Engineer: The target is a TonB C-terminal domain-containing protein from an unclassified Arsenophonus, possibly just one domain of it. The binder is a nanobody, numbered sequentially along its chain.

Target: MQGGALNNDTSQIKVGEHKEGERYYSLLKQEIERHKMYPRQARKQRHRGRVLLQFNINADGSLYDAKIIRSSGFNTLDKAALMAIIKSRSIGPKPIHISSTMSTELEFKLDRN

Starting design: EVQLQASGGGLVQAGGSLRLSCAASGSSFDIIYMAWYRQSPGKERELVAKSNYTHTEYADSVKGRFTISNDAAKNTVDLQMNSLKPEDTAVYYCNAAYWDIDSDSSDPDEVWGQGTQVTVSS

How does it sit?

Analyst: All structures and binding effects here come from computer models, not measurement. The nanobody lies against the target helix carrying K79, L82, M83, I86 and K87. In CDR1, D30 rests on target M83 and forms a salt bridge with K87. In CDR2, Y53 covers target M83, I86 and K87, while T54 hydrogen-bonds to the backbone of strand residue L63. CDR3 sets W99 against the helix, reaches target P39 and Q41, and makes backbone hydrogen bonds to N75 and K79.

Engineer: Each variant is compared with its parent, the best design so far. What about I32L in CDR1, where the isoleucine has no consistent target contact?

Analyst: Predicted binding is stronger, so this becomes the parent. L32 packs against target M83. Leucine branches farther from the backbone, which probably helps it reach the methionine.

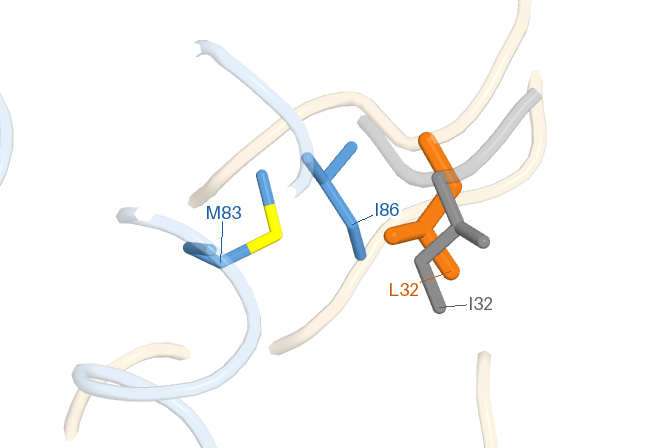
I32L near target M83 and I86, with the old side chain gray, the new one orange and target residues blue. In every panel, a dashed line is a polar contact in that particular model; some don't hold up in repeat predictions, and the text doesn't count them.

Engineer: Next are D30N and T54H. D30 contacts target M83 and K87; in this parent, T54 only grazes S62, L63 and S88.

Analyst: The calculation favors the pair, and both carry forward. N30 stays on target M83 and trades the K87 salt bridge for a hydrogen bond. H54 packs against target L63 and I86 and hydrogen-bonds to the backbone of I86 and S88. Its larger, polar ring plausibly fills a gap, though neither edit is tested alone.

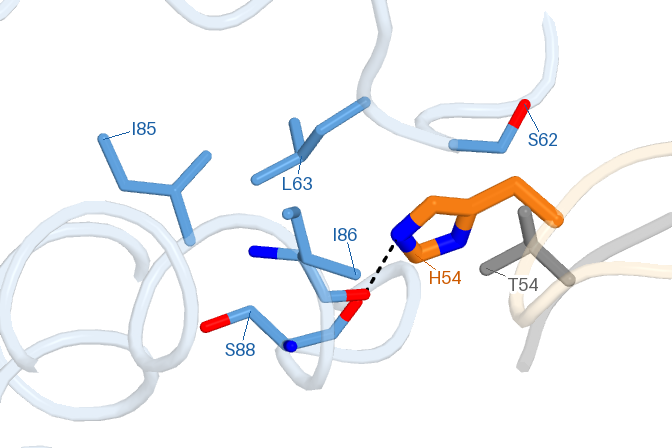
T54H beside target S62, L63, I85, I86 and S88.

Engineer: And H54I with W99Q? H54 has those new contacts, and W99 lies on target K79, L82 and M83.

Analyst: Predicted binding is much weaker, and no reliable pose emerges. Isoleucine cannot make histidine's side-chain hydrogen bonds, and glutamine lacks tryptophan's broad nonpolar face. Either loss could be responsible.

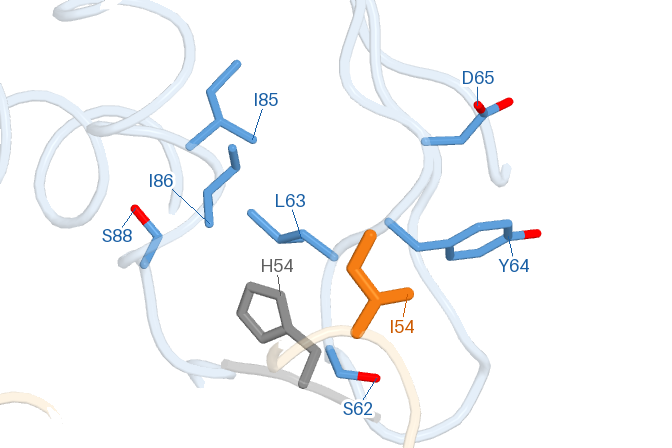
H54I laid onto the parent's pose, near target L63, I86 and S88.

Engineer: In CDR3, I101 rests against target loop residue P39. What does I101Y do?

Analyst: It is strongly disfavored by the calculation, leaving the binder's placement uncertain. A long aromatic side chain may not fit where compact isoleucine meets the proline.

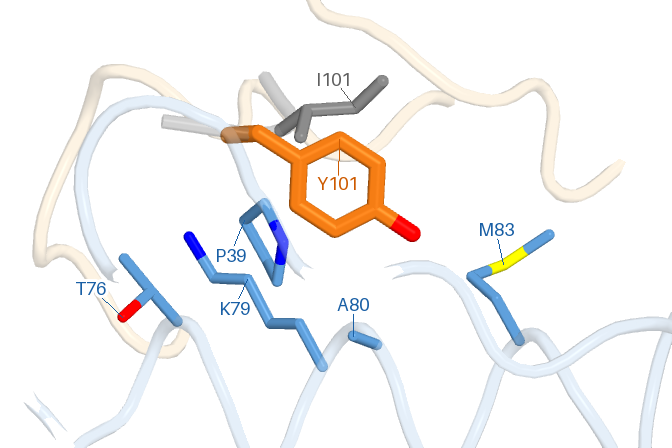
I101Y near target P39, T76, K79, A80 and M83.

Engineer: Back in CDR1, L32 touches target M83. How about L32F?

Analyst: Predicted binding drops sharply, with no dependable pose. Since leucine is preferred over both isoleucine and phenylalanine, shape seems to matter beyond hydrophobicity.

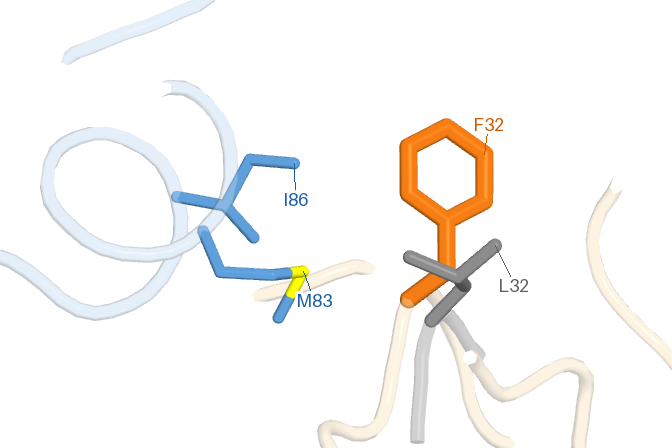
L32F beside target M83 and I86.

Engineer: Y53I changes the CDR2 residue spanning target M83, I86 and K87. What happens?

Analyst: Predicted binding is greatly reduced. I53 keeps only the contact with target K87, suggesting that the tyrosine ring is needed to reach the helix's hydrophobic patch.

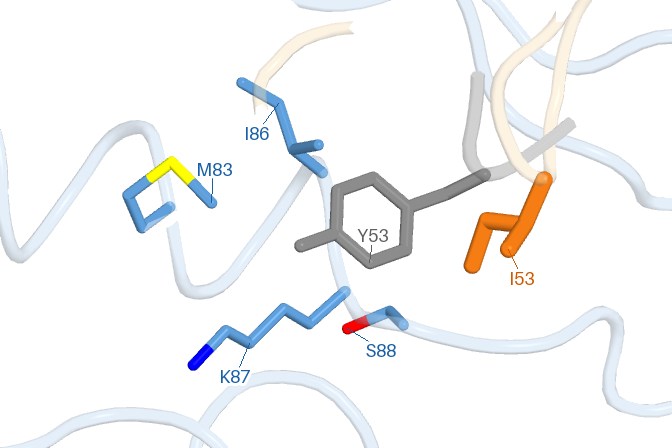
Y53I beside target M83, I86, K87 and S88.

Engineer: D100 in CDR3 makes a backbone hydrogen bond to target K79. What about D100G?

Analyst: The calculation strongly disfavors it. The bond survives, so the contacts don't explain the result. Glycine might make the loop too flexible.

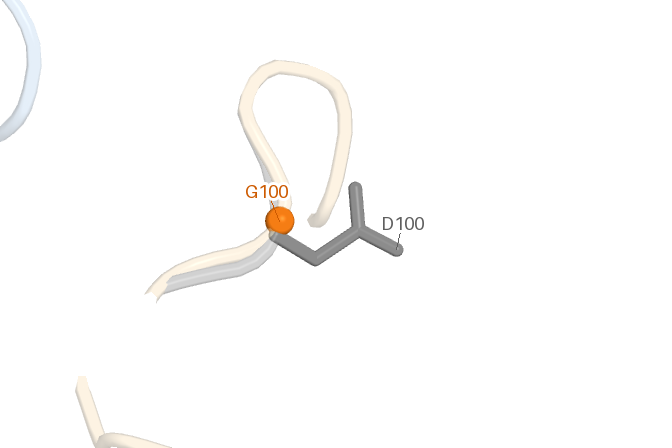
D100G, with no target residue close enough to draw.

Engineer: Now N30V with W99Y. N30 touches target M83 and hydrogen-bonds to K87; W99 covers K79, L82 and M83.

Analyst: Predicted binding is far weaker, and the model finds no convincing arrangement. Valine has no polar group for the lysine, and tyrosine offers less surface than tryptophan. Their effects can't be separated.

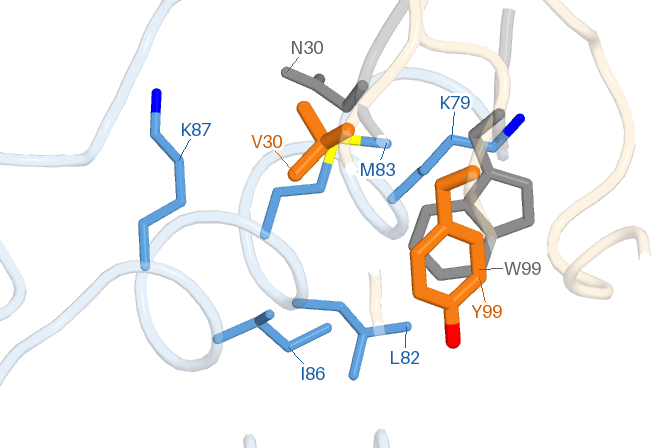
W99Y and N30V near target K79, L82, M83, I86 and K87.

Engineer: What about W99F with D102E? W99 sits on the helix, while D102 packs against target Q41 and hydrogen-bonds to its backbone.

Analyst: Conservative as they look, the pair is heavily disfavored by the calculation and yields no trustworthy pose. Phenylalanine may cover too little of the helix, or glutamate's extra carbon may misplace the carboxylate.

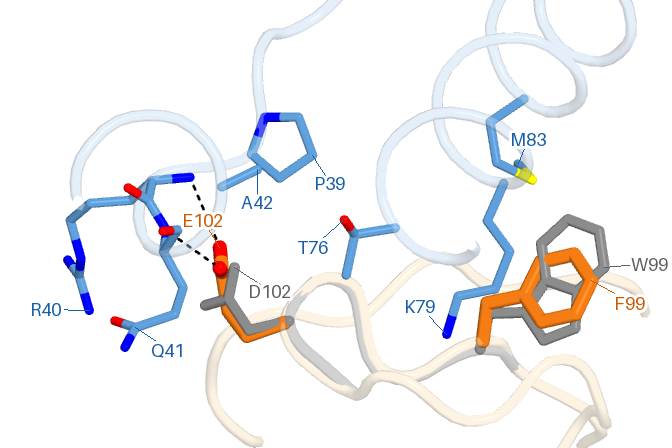
D102E and W99F near target P39, Q41, K79 and M83.

Engineer: Next, N52D in CDR2 and S106T in CDR3. N52 has no stable target contact, and S106 just brushes target N75 and K79.

Analyst: Predicted binding is improved, making this the new parent. T106 packs against target N75, perhaps through its added methyl group. D52 still makes no steady contact, but its charge could suit this lysine-bearing surface, so credit remains unassigned.

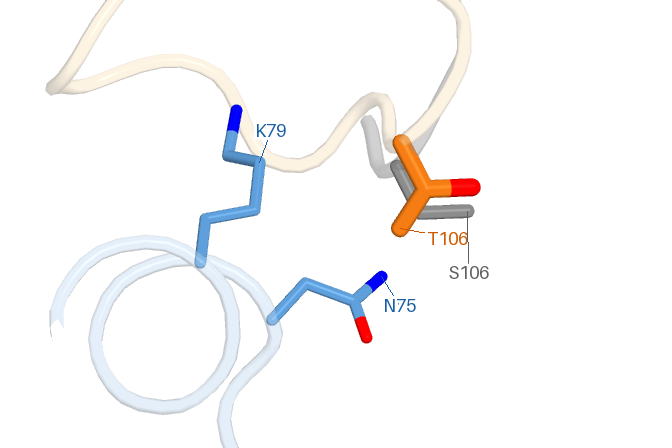
S106T beside target N75 and K79.

Engineer: And I31Q with L32K in CDR1? I31 lightly touches target M83, and L32 packs against it.

Analyst: That gives much weaker predicted binding and no settled pose. Both edits put polar groups beside a nonpolar methionine, and the lysine may also be repelled by the helix's positive charges.

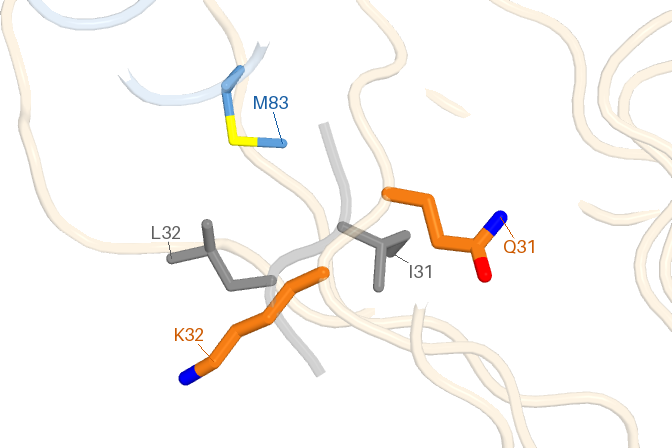
L32K and I31Q beside target M83.

Engineer: S105 in CDR3 hydrogen-bonds to target K79 through its backbone. How does S105I fare?

Analyst: Predicted binding falls steeply. The bond remains, so the contacts offer no explanation. A bulky, branched side chain may disturb the loop's own shape.

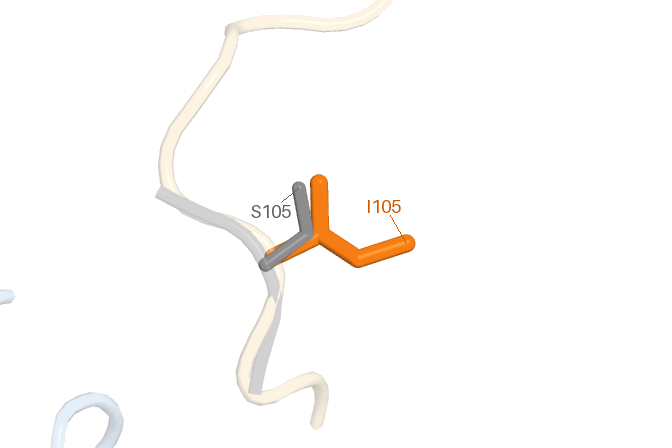
S105I, with no target residue near enough to show.

Engineer: Consider I101L with S103H. I101 meets target P39, and S103 makes a backbone hydrogen bond to target K79.

Analyst: The calculation comes out strongly against them, without a credible pose. Leucine could fit the proline less well, or histidine could crowd the loop.

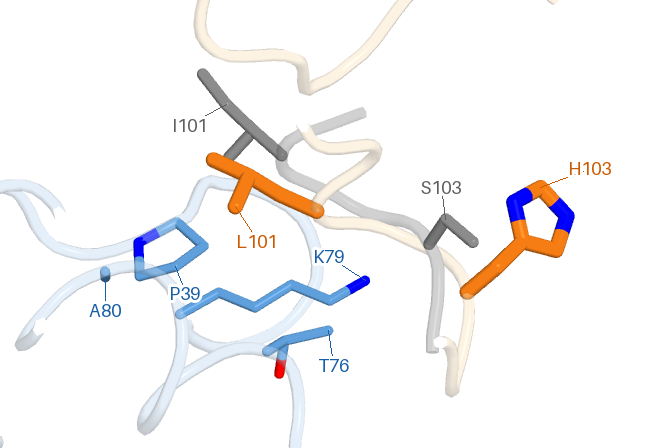
I101L and S103H near target P39, T76, K79 and A80.

Engineer: What about D102S with T106V? D102 holds target Q41, and T106 rests on target N75.

Analyst: Predicted binding is markedly reduced, and the placement is unresolved. Serine may be too short to reach the Q41 backbone, while valine keeps threonine's shape but loses its hydroxyl. Either could matter.

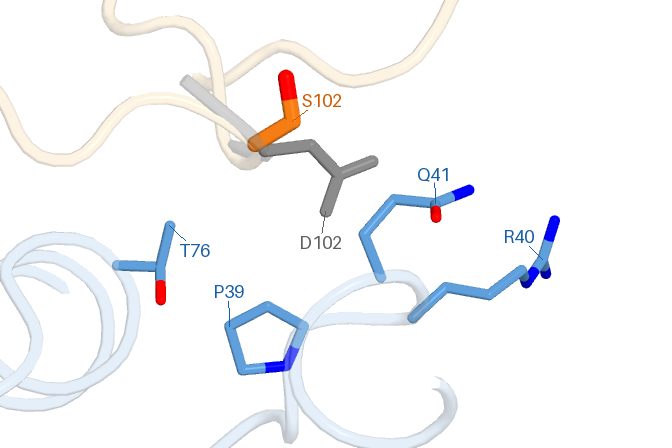
D102S laid onto the parent's pose, near target P39, R40, Q41 and T76.

Engineer: Now I101L with T106R, changing the residues on target P39 and N75, respectively.

Analyst: Predicted binding is far weaker. R106 packs against and hydrogen-bonds to target N75 and forms a salt bridge with D78. However, L101 touches target K79 instead of P39, and binder N30 loses its bond to K87. The new contacts apparently fail to make up for disruption elsewhere.

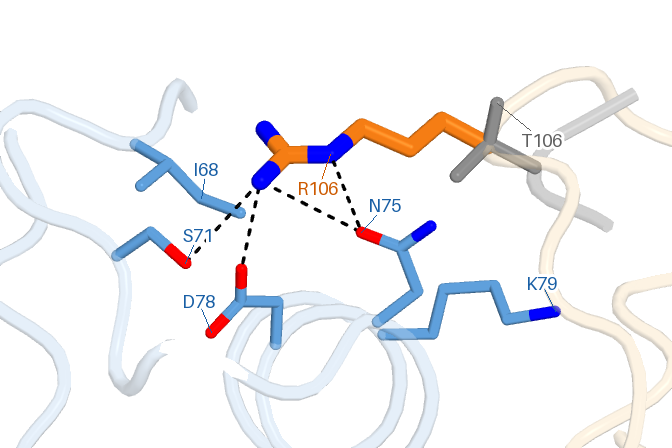
T106R near target N75, D78 and K79.

Engineer: And D102T with T106N, where the parent's residues contact target Q41 and N75?

Analyst: The pair is strongly disfavored by the calculation, with no reliable pose. Threonine lacks aspartate's charge and reach, and asparagine lacks threonine's methyl. Again, the cause can't be pinned on one edit.

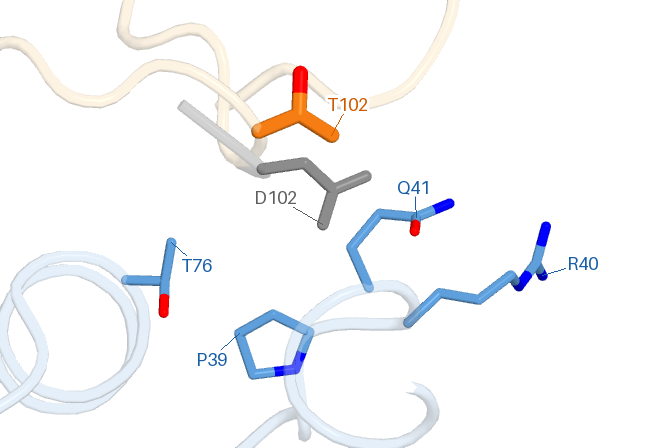
D102T laid onto the parent's pose, near target P39, R40, Q41 and T76.

Engineer: Which design is best overall?

Analyst: The one carrying D30N, I32L, N52D, T54H and S106T. Its predicted binding is much stronger than the starting design's, and its interface is modelled with confidence.

Final design: EVQLQASGGGLVQAGGSLRLSCAASGSSFNILYMAWYRQSPGKERELVAKSDYHHTEYADSVKGRFTISNDAAKNTVDLQMNSLKPEDTAVYYCNAAYWDIDSDSTDPDEVWGQGTQVTVSS

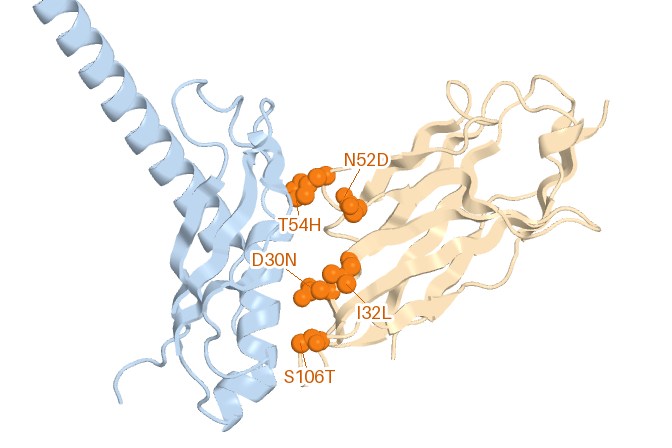
The final complex, with the target pale blue, the binder pale orange and side chains that differ from the start as orange spheres.

Engineer: So what does this target want from a binder?

Analyst: The predictions favor well-fitted nonpolar cover around target M83: leucine at binder position 32, tyrosine at 53 and probably tryptophan at 99. Around that patch, the best design uses polar side chains, with N30 bonding to target K87, H54 to the I86 backbone and D102 to the Q41 backbone. Compact I101 meets target P39, and T106 meets N75. Support for positions 30, 54, 99, 102 and 106 comes only from paired edits.

The predictions also favor preserving the CDR3 stretch whose backbone bonds to target N75 and K79, including D100 and S105, where substitutions are costly even with those bonds intact. They argue against aromatic bulk at 32 or 101, shrinking Y53 and, less certainly, putting polar groups at 31 and 32 or gaining an outlying salt bridge at the expense of existing contacts.